# Side-chain substitutions in an antibody Fv against an archaeal PadR regulator

The target is a PadR family transcriptional regulator from Archaea.

Target sequence: MSGTRPIKFRILEILLDGKEYWNYEIVSKIQEEYGMNSAYGRDSINFDIIELASGGMLKDVEQKIDEEGIYKKEFLLHKYVITDFGRSRGSDACLRNL

Starting Fv, with VH and VL each numbered sequentially: VH: QVQLQQSGDDLVKPGASVKLSCKASGYDFKNYSIDWIKQRPGQGLEWIGRILPGIREAYYNEIFKGKATLTVDISSSTAYIQLSSLSSEDSAVYFCARLDPLFSAFDYWGQGTSVTVSS VL: DIQMTQSPASLSASVGETVTITCRTSGDIHGELAWYQQKQGKSPQLLVYNANNLADGVPSRFSGSGSVTQYTLKISSLQPEDFGNYYCQHDYGIPLTFGGGTKVEIK

Here is the predicted structure of the unmutated complex.
Amino acid sequence: MSGTRPIKFRILEILLDGKEYWNYEIVSKIQEEYGMNSAYGRDSINFDIIELASGGMLKDVEQKIDEEGIYKKEFLLHKYVITDFGRSRGSDACLRNL
Amino acid sequence: QVQLQQSGDDLVKPGASVKLSCKASGYDFKNYSIDWIKQRPGQGLEWIGRILPGIREAYYNEIFKGKATLTVDISSSTAYIQLSSLSSEDSAVYFCARLDPLFSAFDYWGQGTSVTVSS
Amino acid sequence: DIQMTQSPASLSASVGETVTITCRTSGDIHGELAWYQQKQGKSPQLLVYNANNLADGVPSRFSGSGSVTQYTLKISSLQPEDFGNYYCQHDYGIPLTFGGGTKVEIK
């Protein structure tokens, strides 16, 4: 399960079920699977999520302030769902790599 | 057909500023980042920074903070880099490149713009 | 920052030979590595992304492999158009860095 698939492909794969996920939920799952438990790893995964969203593959559907410090205290948390474009790109990438 | 067309070469004086452009066509500009890469004569490639047009945020290599400023004009599908306080170390070819956000790789590059800082 | 060590710095080869270029990283980059070819006076062109995926239009004589901290570009049966400079690049965190380059020359 860990680590052979490109991280951005795995992020899309996690969201293929069509459910909504908070950024910290996606980050936590990738950290566990890839062994990226440092702050640097956490931030790198979150940046990957931002890039996928900016590229139209994820949609930001809800925000809240991280009052409890689940991810970074006082940061804006984002909830994502995969878009039709993300499904299309993820399906092509999965076929090429699976 | 994806194309990144960069502005013409510049000869500039030390201490001046220059603004280079990268006009994109053939794709949805807001869905891909534009990155800027520096190459000094006879040397390798050095990443300057990335701008994400969809959210209008820029991310910089720390050594270029204060030197480079990245902007975009979405209506004209154009990315810009402004280089300030030019010195001889800034003489280089500057490339813009499109990043595929899923593949994390530069799939299309501009032709490069040569900036020469006279002594 | 992730440091990239690319080797060799240069190599000479004849048409038809197989060559290998190596990129080593100072930390695990989880396969987020690309390879580029740059001919003199031209822009770089993407060859490989995510360590082992061939970019569209790239001849099958190019292949990438590797994981964790060591990555390899292989060019089988070198052609005249393959001579030039090759660079690796990671996209694991900021800043992105490129390897120092490998010049492939005709023997």

All structures and outcomes here come from computational prediction, not from measurement.

## 1. VH R50G

In the VH R50G variant, predicted recognition of the target is poorer than in the starting design, which is the first template (the leading design, on which each trial builds). VH Arg50 in CDR-H2 forms a salt bridge with target Glu51. Glycine makes no stable contact, so the lost charge pair probably explains the decline.

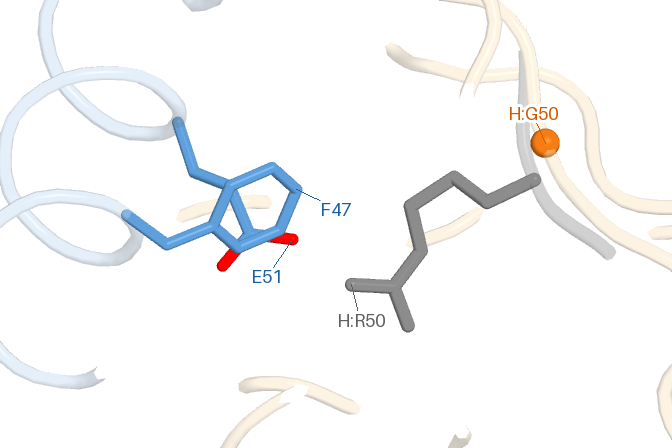
VH R50G near target Phe47 and Glu51, with the old side chain gray, the new one orange and target residues blue. Throughout, dashed lines are the polar contacts of just the one model drawn; a bond that most other predictions lack is treated as absent in the text.

## 2. VH P101L

VH P101L gives a better predicted binder and becomes the template. This CDR-H3 position keeps its backbone hydrogen bond to target Lys8 but exchanges contacts with target Gly55 and Met57 for packing against Glu51. VH Ile55 also gains contact with target Ser54. Leucine's longer reach or freer backbone may improve the fit.

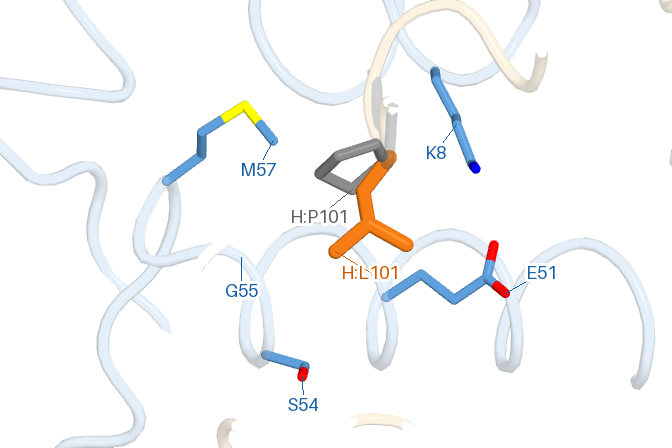
VH P101L among target Lys8, Glu51, Gly55 and Met57.

## 3. VH L52H + I55V

VH L52H + I55V is computed to be strongly unfavorable for binding. Both CDR-H2 positions still touch target Ser54, and histidine adds a hydrogen bond to target Glu51. However, VH Leu101 and Ser104 lose their hydrogen bonds to target Lys8, which now pairs with VL Asp91 and lies near the positive VH Arg50. This rearrangement may be the cost, although neither substitution is isolated.

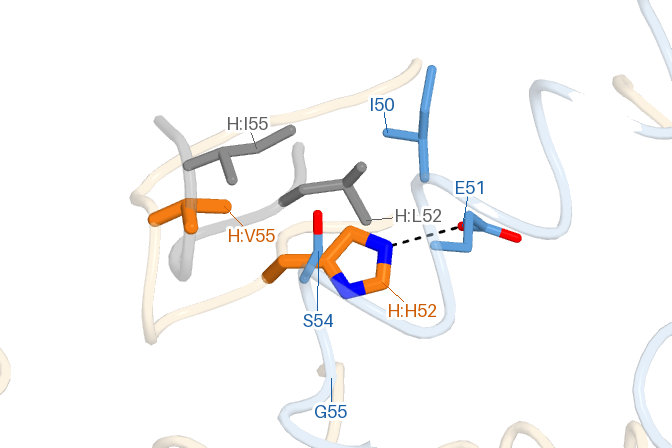
VH L52H + I55V beside target Glu51 and Ser54.

## 4. VH D100S

With VH D100S, modelled recognition is far poorer than in the template. VH Asp100 in CDR-H3 forms a salt bridge with target Arg89, whereas the short, neutral serine finds no lasting partner. The charge pair therefore appears to be an important anchor.

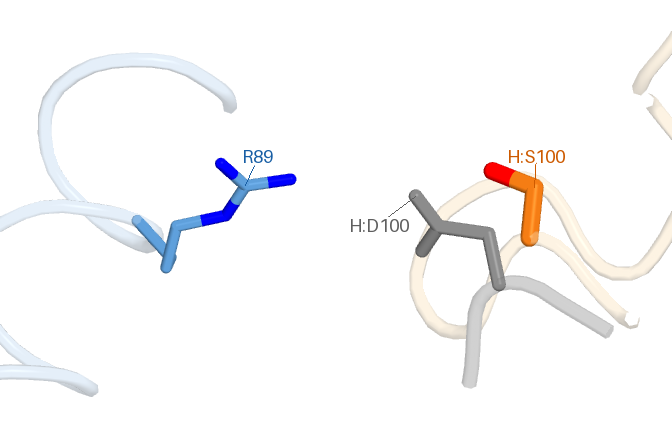
VH D100S opposite target Arg89.

## 5. VH N31T

VH N31T brings essentially no change in predicted binding and is not retained. Either small polar residue at this CDR-H1 position rests against target Gly55. An added contact between VL His30 and target Tyr34 yields no evident benefit.

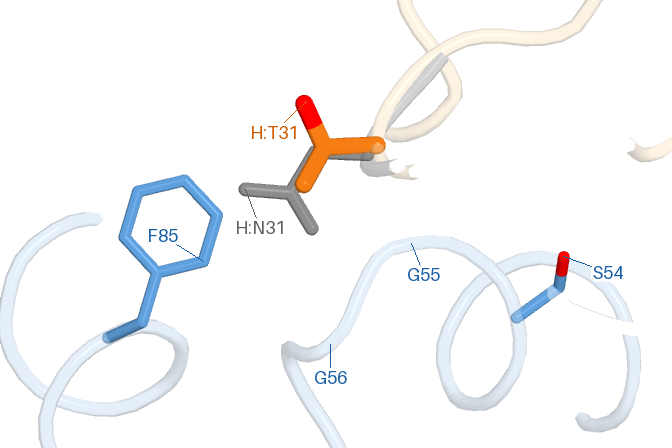
VH N31T near target Gly55 and Phe85.

## 6. VH L101M

The predicted effect of VH L101M on binding is unfavorable. Methionine preserves the backbone bond to target Lys8 and the packing on Glu51, and also reaches target Gly55, while VL Asp91 gains a salt bridge to target Lys8. These contacts do not explain the decline; branched leucine may simply be easier to hold in place than flexible methionine.

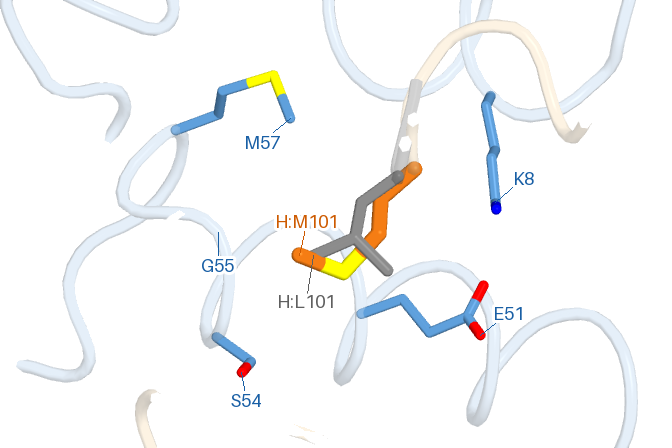
VH L101M with target Lys8, Glu51 and Gly55.

## 7. VL N53R

In the VL N53R variant, computed recognition about equals that of the template, which is kept. VL Asn53 in CDR-L2 only grazes target Arg96. Arginine reaches target Phe9 and hydrogen-bonds to target Asn97, but the cost of ordering its long side chain may offset these gains.

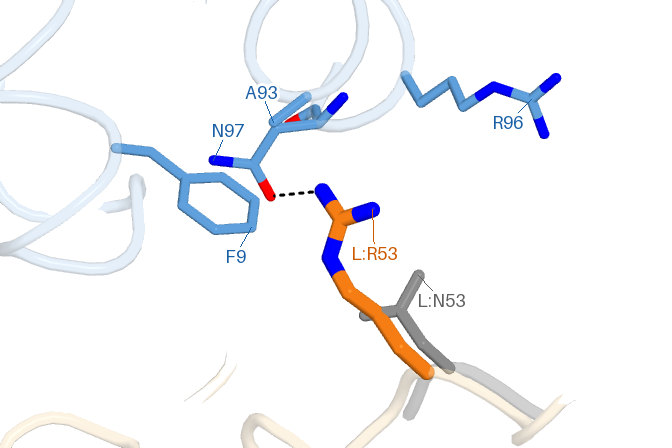
VL N53R near target Phe9, Arg96 and Asn97.

## 8. VH L102Y

VH L102Y yields a much worse predicted binder. VH Leu102 in CDR-H3 sits in a largely nonpolar pocket formed by target Lys8, Phe9, Leu12, Met57 and Arg89. Tyrosine has the same neighbors, while VH Asn31 loses target Gly55. The contacts alone say little, but the larger ring and its hydroxyl plausibly suit this pocket poorly.

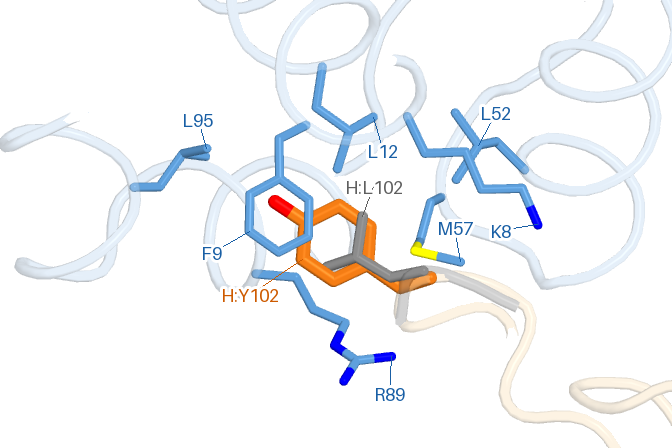
VH L102Y among target Lys8, Phe9, Leu12, Met57 and Arg89.

## 9. VH F103Y

VH F103Y has no appreciable effect on modelled binding, and the template keeps phenylalanine. Both rings at this CDR-H3 position lie against target Phe9. Tyrosine also touches target Ala93, and VL Ile2 meets target Tyr40. The hydroxyl seems tolerated without being useful.

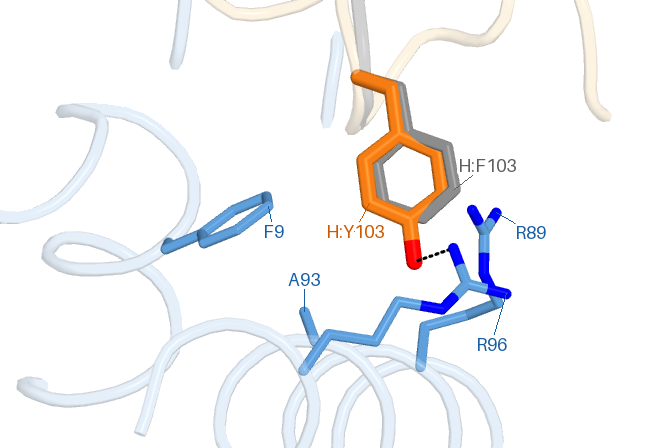
VH F103Y beside target Phe9 and Ala93.

## 10. VH D100Y + L102D

In the VH D100Y + L102D variant, recognition is expected to be far poorer than in the template. The complex cannot be modelled reliably, so its contacts are unknown. Removing the charge partner of target Arg89 and placing a carboxylate where leucine met nonpolar residues could both contribute.

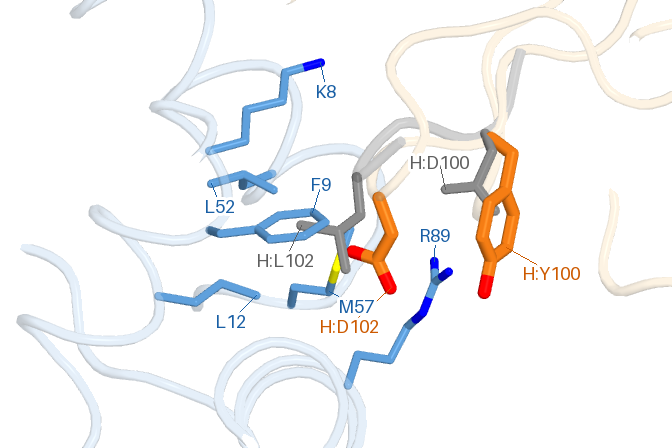
VH D100Y + L102D laid onto the template's pose, near target Phe9, Leu12, Met57 and Arg89.

## 11. VH S33G + VL I94P

VH S33G + VL I94P produces a better predicted binder, and both substitutions join VH P101L in the template. Neither serine nor glycine at VH position 33 in CDR-H1 holds a target contact. In CDR-L3, VL Ile94 packs against target Phe47, whereas proline only brushes target Tyr40. VH Asn31 also loses target Gly55. The contacts do not account for the gain, which might reflect altered loop conformation from either substitution.

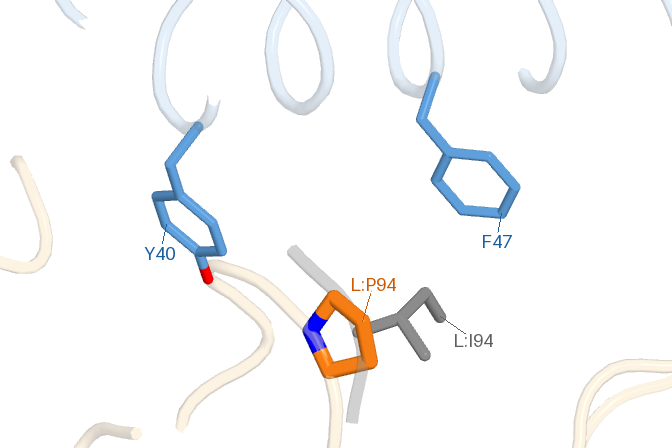
VL I94P with target Tyr40 and Phe47.

## 12. VH L101D + VL G93P

VH L101D + VL G93P is predicted to be highly unfavorable, and the Fv binds in a different pose in the model. VH Asp101 keeps the backbone bond to target Lys8 but leaves Glu51 for Met57 and a salt bridge with Arg89. VL position 93 in CDR-L3 shifts its marginal contact from target Tyr40 and Ser44 to Phe47. Repulsion from target Glu51 or a stiffened CDR-L3 could drive the movement.

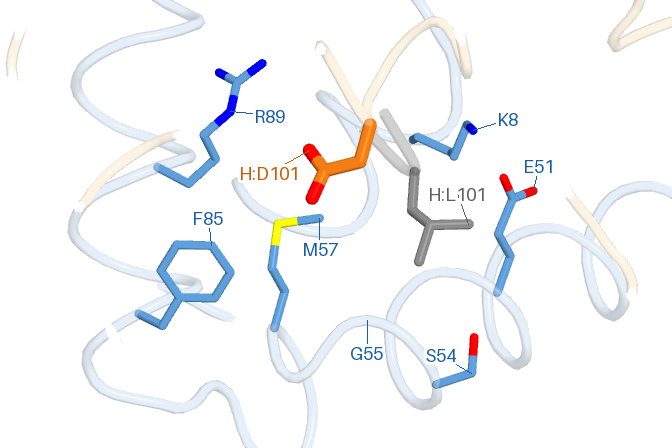
VH L101D among target Lys8, Glu51, Met57 and Arg89.

## 13. VH Y32I + VL G93L

With VH Y32I + VL G93L, computed recognition falls far below that of the template. VH position 32 in CDR-H1 gives up a faint contact with target Arg89, and neighboring VH Asn31 loses target Phe85. VL Leu93 packs against target Tyr40, which glycine hardly reaches. Either a disturbed CDR-H1 or the loss of glycine's flexibility might outweigh that packing.

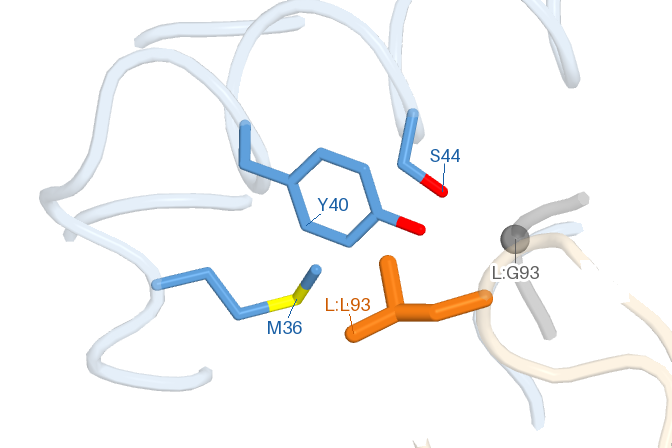
VL G93L near target Met36, Tyr40 and Ser44.

## 14. VH S104Y

VH S104Y makes a much worse binder in the prediction. VH Ser104 in CDR-H3 hydrogen-bonds to target Lys8; tyrosine bonds to and packs against both Lys8 and Glu51. Meanwhile VL His30 loses target Met36, VL Asn50 loses target Pro6, and VL Glu32 parts from the like-charged target Asp48. The bulky ring may wedge VL away from the target.

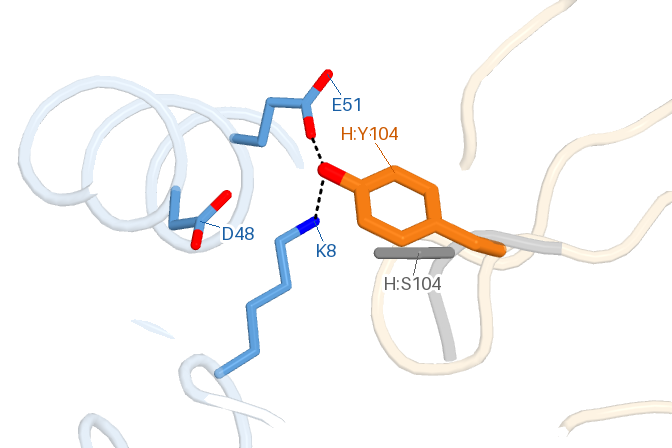
VH S104Y with target Lys8, Asp48 and Glu51.

## 15. VH D100H + L101D

The modelled effect of VH D100H + L101D is strongly unfavorable. Histidine only skims target Lys8 and Arg89. VH Asp101 takes over the salt bridge to target Arg89 and touches Met57, but loses the Lys8 backbone bond and the Glu51 packing. VH Leu102 also loses target Lys8. Moving the acid one position along apparently cannot reproduce the original arrangement.

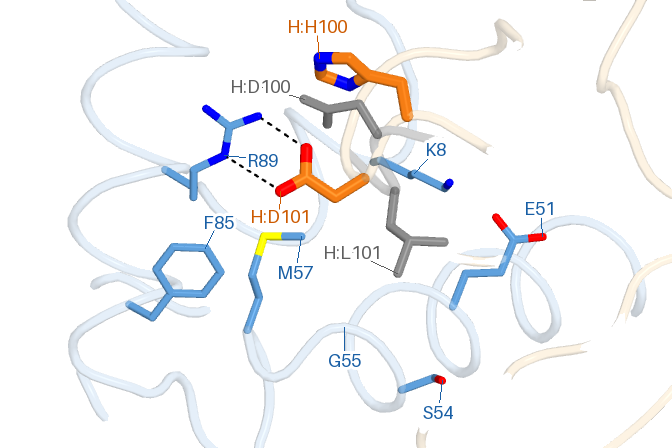
VH D100H + L101D near target Lys8, Glu51, Met57 and Arg89.

## 16. VH D100Y + VL H30V

In the VH D100Y + VL H30V variant, predicted recognition is poorer than in the template. Tyrosine replaces the salt bridge to target Arg89 with packing, and valine in CDR-L1 keeps target Ile7 but loses Met36. New hydrogen bonds, from VH Tyr32 to target Arg89 and from VH Asn31 to the target Gly55 backbone, may partly compensate. The two substitutions' effects cannot be separated.

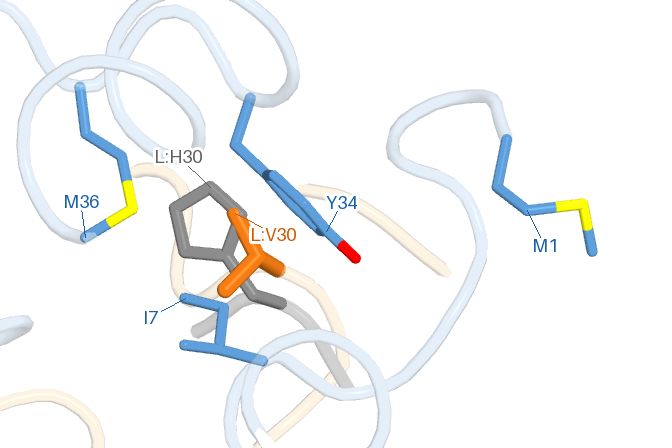
VL H30V beside target Ile7 and Met36.

## 17. VH L102W + VL D28Y

VH L102W + VL D28Y is expected to give a much worse binder. Tryptophan retains leucine's neighbors and extends to target Leu52, Gly90 and Ala93, while VH Asn31 loses target Phe85. VL position 28 in CDR-L1 loses a slight contact with target Met1. An overfilled pocket would agree with VH L102Y, although the VL substitution may contribute.

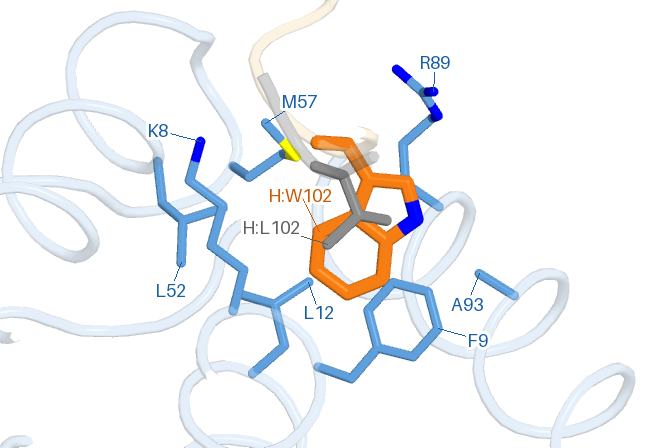
VH L102W among target Phe9, Leu12, Leu52, Met57 and Ala93.

## 18. VH F103L

VH F103L has essentially no effect on computed binding and is not adopted. Leucine keeps phenylalanine's contact with target Phe9 but not that with Ala93, suggesting that this position needs no aromatic ring.

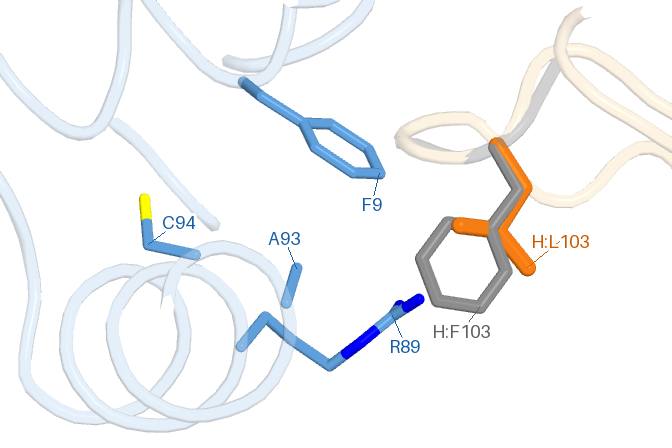
VH F103L next to target Phe9 and Ala93.

## The resulting design and the target's preferences

The best design overall carries VH S33G + VH P101L + VL I94P. It is predicted to bind better than the starting Fv, and its interface is modelled with confidence.

Final sequence: VH: QVQLQQSGDDLVKPGASVKLSCKASGYDFKNYGIDWIKQRPGQGLEWIGRILPGIREAYYNEIFKGKATLTVDISSSTAYIQLSSLSSEDSAVYFCARLDLLFSAFDYWGQGTSVTVSS VL: DIQMTQSPASLSASVGETVTITCRTSGDIHGELAWYQQKQGKSPQLLVYNANNLADGVPSRFSGSGSVTQYTLKISSLQPEDFGNYYCQHDYGPPLTFGGGTKVEIK

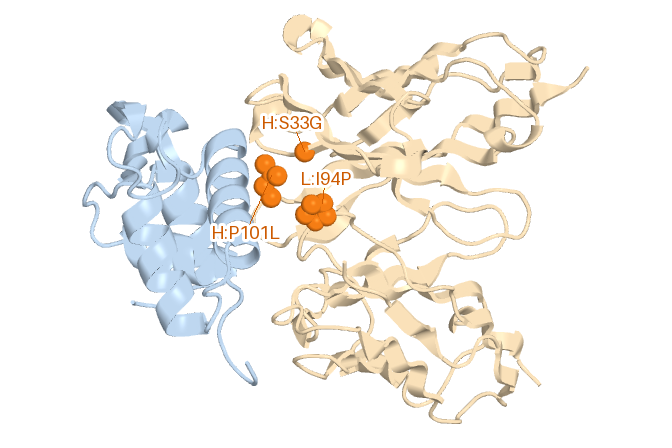
The final complex, with the target pale blue, the Fv pale orange and side chains that differ from the start as orange spheres.

The predictions favor an interface centered on CDR-H3. VH Asp100 supplies an acid for target Arg89, VH Leu101 packs on target Glu51 while its backbone bonds to Lys8, VH Leu102 provides a medium aliphatic side chain for the nonpolar pocket, and VH Ser104 offers target Lys8 a small polar partner. Outside this loop, VH Arg50 supplies a positive charge for target Glu51. VH Gly33 and VL Pro94 are favored as a pair, for uncertain reasons. There is latitude at VH 103, where phenylalanine, tyrosine and leucine all cover target Phe9, and some at VH 31 and VL 53.

The predictions disfavor removing either salt bridge or placing large aromatics at VH 102 or 104. Acids at VH 101 or 102 also fare badly, although they appear only alongside other substitutions. In these models, matched charge and side-chain size matter more than additional contacts.